The site on lincosamide nucleotidyltransferase A/C/D/E posed a mixed chemical problem. Acidic side chains sat close to arginines, so a binder charge that suited one neighbor could repel the next, while aromatic rings and loop backbone offered packing and hydrogen bonds.

Target: MTGDEVVRLLATLADDGIRVWVAGGWAVDALVGRTTRPHGDLDVAVDAAQLPQSLDLLRRAGFAVTVDWSPARLELRHADGRCLDVHPVEFAADGGGVQRGHEGPDFDYAPDGFTSGTIAGASVPCLSARQQLAFRRGYPPRPVDEHDVALLRPLAASAG

Starting 63-residue minibinder: MLTPEEALRIAEAKHGVRDVELELVERTELLVKFLDSKGNYYGLKRAPGEEEWTVFLAAPRFD

A model of the two together, with the target as the first chain:
Amino acid sequence: MTGDEVVRLLATLADDGIRVWVAGGWAVDALVGRTTRPHGDLDVAVDAAQLPQSLDLLRRAGFAVTVDWSPARLELRHADGRCLDVHPVEFAADGGGVQRGHEGPDFDYAPDGFTSGTIAGASVPCLSARQQLAFRRGYPPRPVDEHDVALLRPLAASAG
Amino acid sequence: MLTPEEALRIAEAKHGVRDVELELVERTELLVKFLDSKGNYYGLKRAPGEEEWTVFLAAPRFD
Repeated sequence: MTGDEVVRLLATLADDGIRVWVAGGWAVDALVGRTTRPHGDLDVAVDAAQLPQSLDLLRRAGFAVTVDWSPARLELRHADGRCLDVHPVEFAADGGGVQRGHEGPDFDYAPDGFTSGTIAGASVPCLSARQQLAFRRGYPPRPVDEHDVALLRPLAASAG
Repeated sequence: MLTPEEALRIAEAKHGVRDVELELVERTELLVKFLDSKGNYYGLKRAPGEEEWTVFLAAPRFD
């Protein structure tokens, strides 16, 4: 997926009224304002109340569910090789939320866990640096996690 | 004790996970946790006295 493809997909969802935020490696790029590494897929957080609407729209756009970790996550693939990971979030009144786990722990989103960044010159909603760092704890880091953490730490420190 | 090959077969059957290699993170008689080559962090668990393994996500995993 290119940055232009990411922006077009986000716009398609948002135009249908879906609340969506970039997560994962693309969210690091969004906060840095440039491409920092290759990305194999796109991670997004969506409002869990809009998950059926989101999946219907993505199916019409040619994506099929290939890995099902409901309620926590769905992995979708397009025939052209594009890959998308959908993370449903149940929002609370304070602006934070919870991603319900699959047979395991739930995952918490802080109220300040959502912000905006830049991909391919467009403003996009994305996870904050603090929220992204929180999600990279609790498991052995891969080299891409070390890369992302090094970029996120100064951003989280300056977001004061 | 559950082997990496058995764990992968169960995850494939239940969730469609395929074409990955597993790195063992933790193993006991009732719990096995893996990091797979695609970055998924998940495990298999069972209650004392049960034979069936339940697959669970241990982290939300972002790539």

All structures and outcomes here were computed, so they are plausible predictions that no experiment has checked. Each mutant was made from the best design so far, called the template.

## Mutant 1: Y41→F

Y41→F, in binder strand 3, left predicted stability about the same. Either ring packed against target Y139, suggesting that the hydroxyl mattered little, although binder D63 lost a backbone hydrogen bond to target G25.

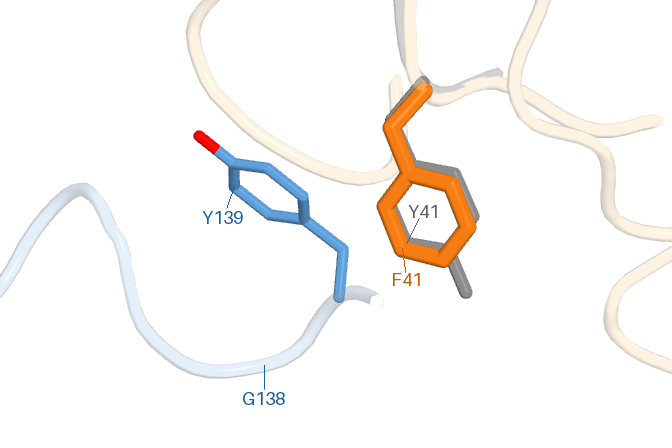
Y41→F beside target G138 and Y139, with the old side chain gray, the new one orange and target residues blue. The close-ups each come from a single predicted structure, whose polar contacts are dashed; the text goes by what most predictions agree on, which may be fewer bonds.

## Mutant 2: R61→G

R61→G, in the binder's C-terminal loop, was predicted to stabilize the complex and became the template. The arginine had formed salt bridges with target D41 and D85, but also pressed against the positive R73. Glycine instead hydrogen-bonded to R73 through its backbone. Relief from repulsion or crowding may have outweighed the lost bridges.

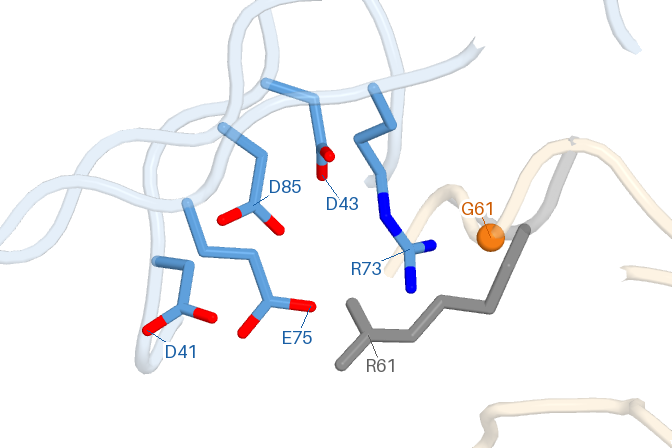
R61→G with target D41, D43, R73, E75 and D85.

## Mutant 3: K45→E

K45→E, in strand 3, was predicted to destabilize the complex severely. Lysine had donated a hydrogen bond to the backbone of target E103. Glutamate cannot do that and might repel E103, but its placement was too uncertain to interpret.

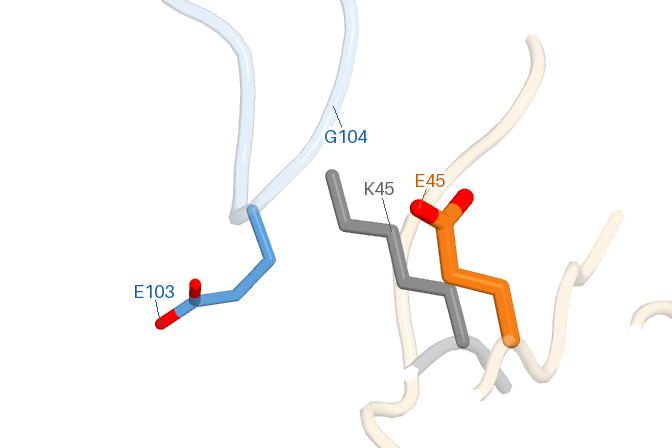
K45→E with target E103 and G104.

## Mutant 4: E12→Q

E12→Q, in helix 1, made no appreciable predicted difference. Neither residue touched the target consistently, though binder F62 lost its backbone hydrogen bond to target R142.

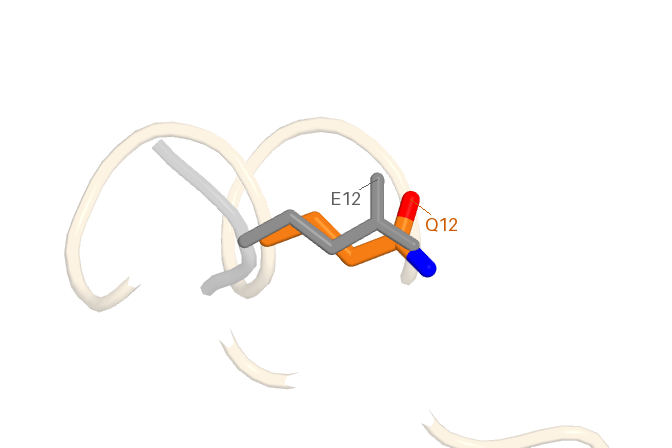
E12→Q, with no target residue near enough to draw.

## Mutant 5: L35→M

Modelled stability held level with L35→M in strand 2. Methionine kept leucine's packing against target R142 and also reached Y139, but the extra contact brought no evident gain.

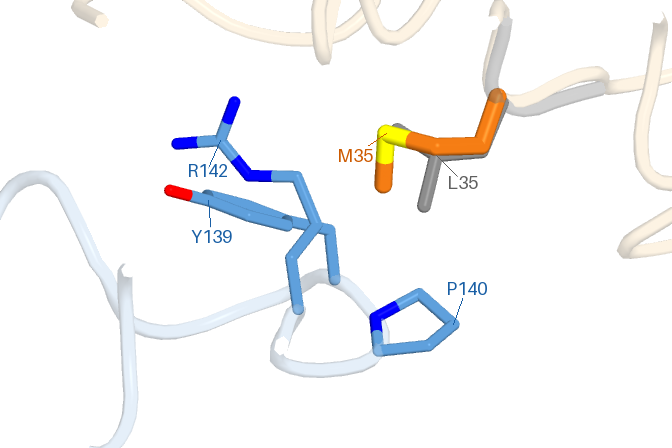
L35→M with target Y139, P140 and R142.

## Mutant 6: H15→N and L35→W

Together, H15→N and L35→W were predicted to stabilize the complex, and both entered the template. In helix 1, asparagine kept histidine's hydrogen bonds to target H102 and the D68 backbone, along with its packing on W69. It gave up packing on H102 and added a backbone-to-backbone bond with D68.

In strand 2, tryptophan still lay against target R142, but also covered Y139 and hydrogen-bonded to the P140 backbone. Binder G61 and F62 lost backbone bonds to target R73 and R142, respectively. Either the backbone pairing or the broad ring could explain the gain, as neither substitution was tested alone.

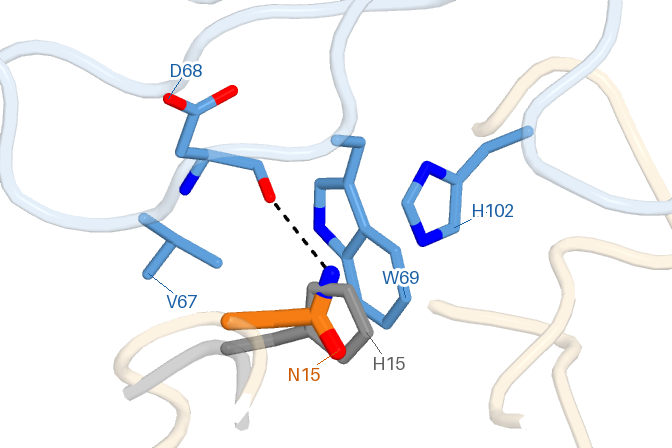
H15→N with target V67, D68, W69 and H102.

## Mutant 7: T54→R

T54→R, in strand 4, was predicted to be neutral. Threonine had packed against target E103, whereas arginine only grazed it despite their opposite charges. Binder V55 gained a backbone hydrogen bond to target H102.

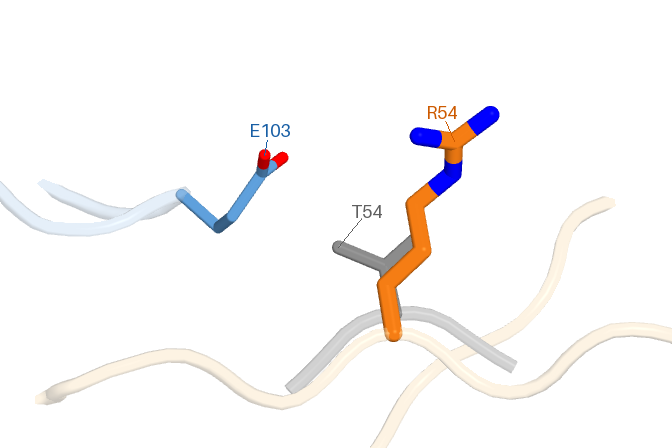
T54→R with target E103.

## Mutant 8: N40→E and G61→H

Combining N40→E in strand 3 with G61→H in the terminal loop was predicted to destabilize the complex. Asparagine had hydrogen-bonded to both target R73 and E75, which suits an amide's ability to accept and donate. Glutamate formed a salt bridge with R73 but sat near the target's acidic E75 and D85.

Histidine made a backbone bond to target R73, which glycine by then only brushed, while binder N15 lost its bonds to target D68. Acid repulsion was a plausible cause, but the two substitutions were not separated.

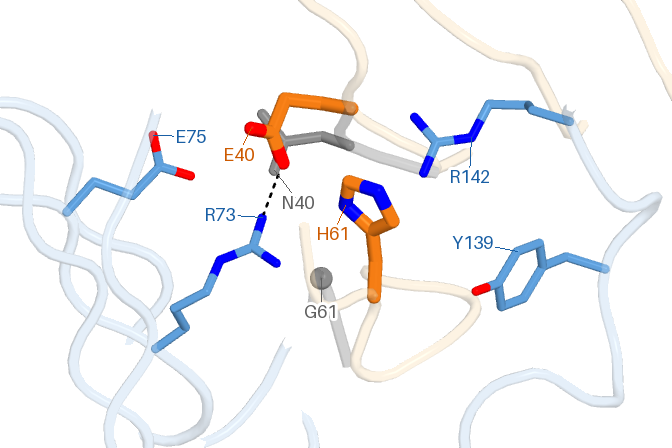
N40→E and G61→H with target R73, E75, Y139 and R142.

## Mutant 9: A58→K and A59→P

A less stable complex was predicted for the loop pair A58→K and A59→P. Binder A58 had skimmed target P105 and F107, and A59 had packed on target Y139. The partners now swapped: lysine packed on Y139 and bonded to it through its own backbone, while proline lay against P105 and F107.

Binder L57 gained packing on target R73, but binder P60 and D63 lost backbone bonds to target R73 and R37, respectively. The pair may have shifted the loop out of its preferred fit.

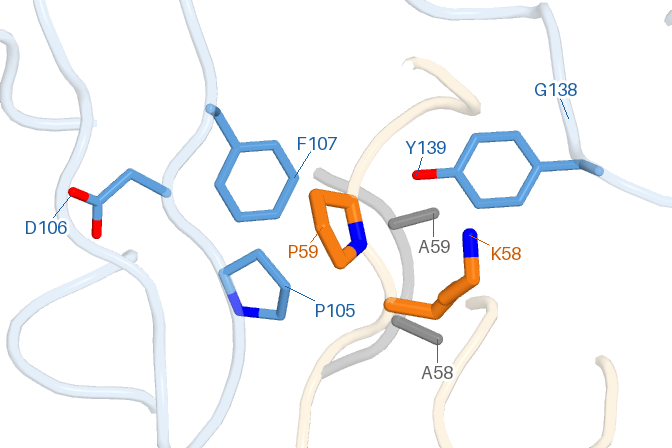
A58→K and A59→P with target P105, F107 and Y139.

## Mutant 10: D63→N

At the binder's C-terminus, D63→N was predicted to stabilize the complex and was carried forward. Aspartate had held a negative charge near target D41. Asparagine kept the backbone bonds to target R37 and D43, paired its backbone with G25 and hydrogen-bonded to R142. The amide probably preserved polar contacts while easing repulsion.

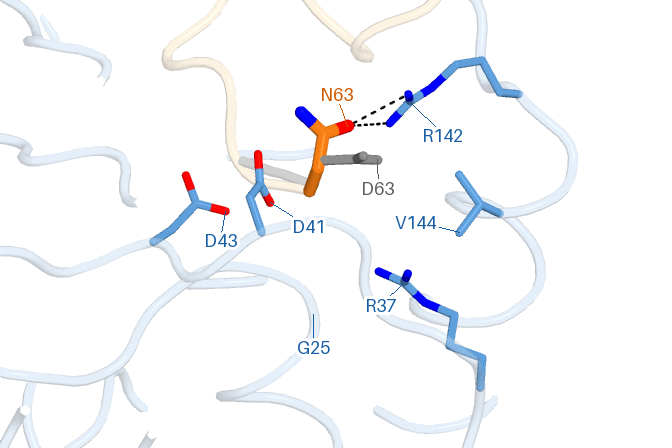
D63→N with target G25, R37, D41, D43 and R142.

## Mutant 11: E12→Q

On this template, E12→Q was predicted to destabilize the complex. Again neither residue had a steady target partner, so the contacts did not explain why a previously neutral substitution now carried a cost.

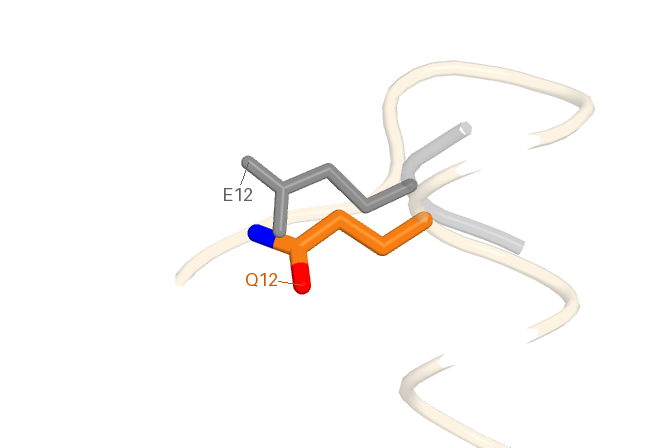
E12→Q, with no target residue in drawing range.

## Mutant 12: V55→A

V55→A, in strand 4, lowered the predicted stability of the complex. Both side chains packed against target W69, but alanine presumably buried less of that large ring than branched valine did.

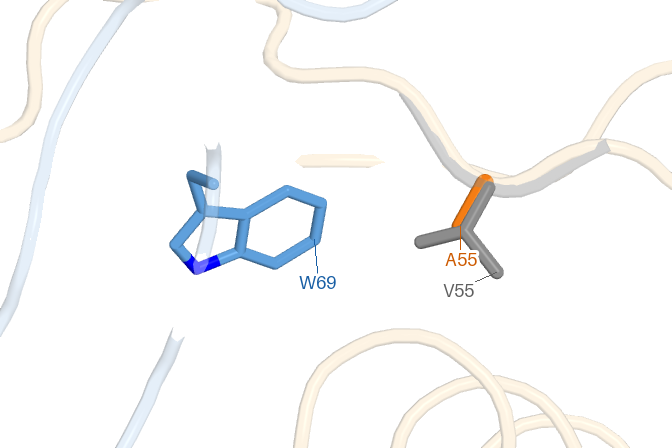
V55→A with target W69.

## Mutant 13: K45→R

K45→R left the prediction essentially unchanged, and lysine stayed. Arginine preserved the hydrogen bond to the backbone of target E103. Set beside the glutamate result, this suggested a need for a positive hydrogen-bond donor, with some freedom in its shape.

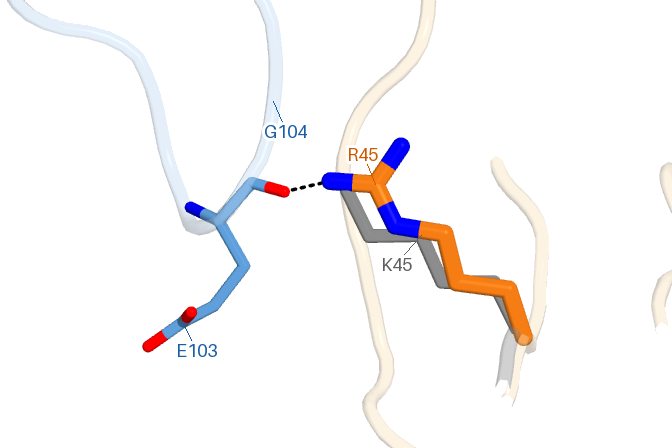
K45→R with target E103 and G104.

## Mutant 14: E52→D

Shortening a binder loop acid with E52→D had no clear computed effect. The charge was conserved, and neither version held a lasting target contact.

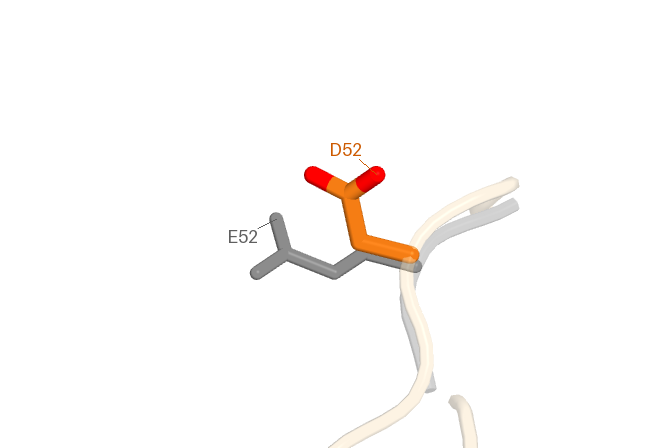
E52→D, with no target residue close enough to show.

## Mutant 15: A11→S

A11→S, in helix 1, was predicted to stabilize the complex and joined the template. Neither alanine nor serine engaged the target steadily, so the contacts left this gain unexplained.

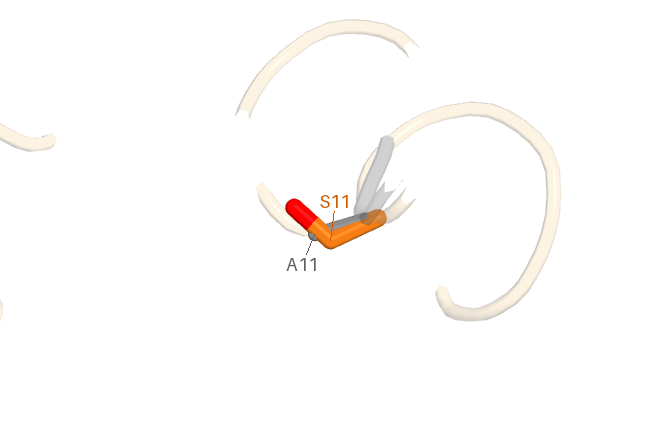
A11→S, with no target residue near enough to draw.

## Mutant 16: A7→I and E12→Q

Strong destabilization was predicted when A7→I and E12→Q were combined in helix 1. Neither position had steady target contacts before or after. However, binder N15 lost its hydrogen bonds to target D68 and H102, while binder K14 gained one to H102 and binder K38 formed a salt bridge with target E75. This pattern suggested a displaced helix.

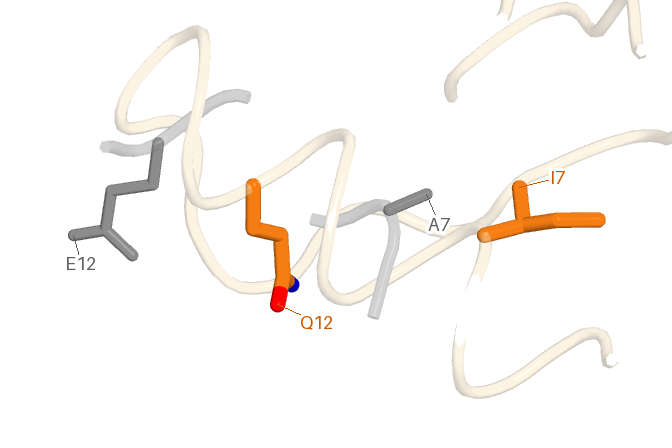
A7→I and E12→Q, with no target residue in drawing range.

## Mutant 17: R27→E

The charge reversal R27→E, in strand 1, was predicted to leave stability much as it was. Neither residue had a regular target partner, which may explain why reversal was tolerated here but not at binder K45.

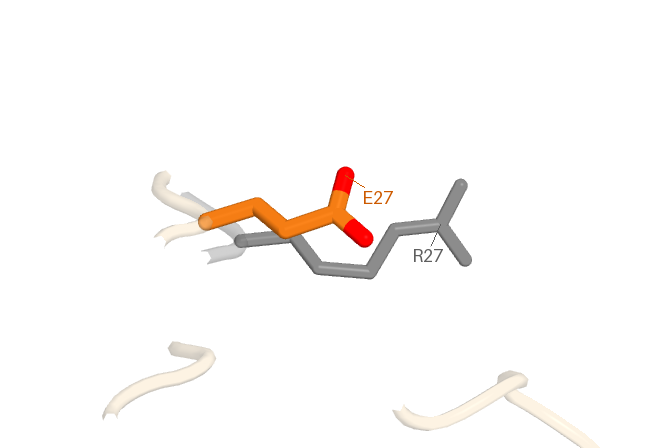
R27→E, with no target residue close enough to show.

## Mutant 18: A7→I

A7→I alone was predicted to destabilize the complex greatly, so it did not need E12→Q to produce a large loss. Neither side chain contacted the target steadily. The bulkier, β-branched isoleucine may have disturbed the helix or its packing within the binder, though the contacts could not establish that.

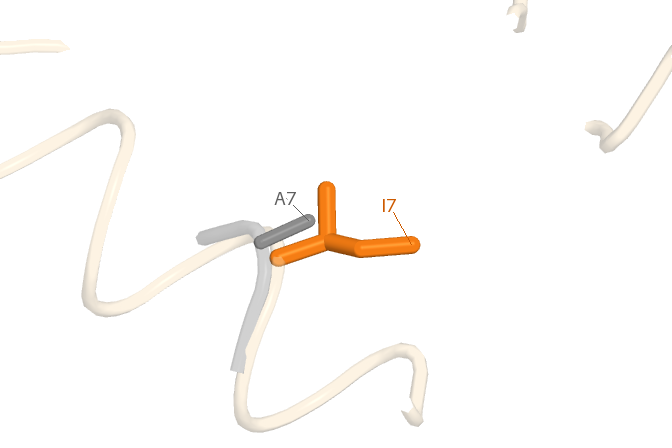
A7→I, with no target residue near enough to draw.

## The final design and what the site favored

The best design was mutant 15, carrying A11→S, H15→N, L35→W, R61→G and D63→N. It was predicted to form a far more stable complex than the starting binder, with a confidently modelled interface.

Final sequence: MLTPEEALRISEAKNGVRDVELELVERTELLVKFWDSKGNYYGLKRAPGEEEWTVFLAAPGFN

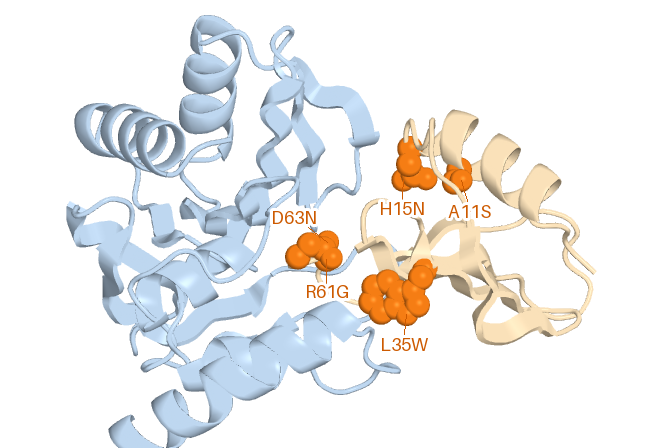
The final complex, with the target pale blue, the binder pale orange and side chains that differ from the start as orange spheres.

The predictions favored hydrophobic cover for target W69, supplied by binder V17, Y42, V55 and L57, with valine preferred over alanine at 55. Binder W35, Y41 and A59 packed around target Y139. In the terminal loop, binder P60 lay against target F107 and F135, and the ring of binder F62 nestled among target A23, G24, D43, H87, L127 and F135.

At the polar contacts, the predictions mostly favored uncharged binder residues: glycine at 61 and asparagine at 40 and 63 amid the target's mixed charges, plus asparagine at 15 (introduced together with W35) beside target D68. The exception was binder position 45, where lysine or arginine suited the backbone of target E103.

The models disfavored acids at binder positions 45 and 63, arginine at 61, isoleucine at 7, and the pairs E40/H61 and K58/P59. Away from the interface, they preferred serine at 11 and, on the later template, glutamate over glutamine at 12.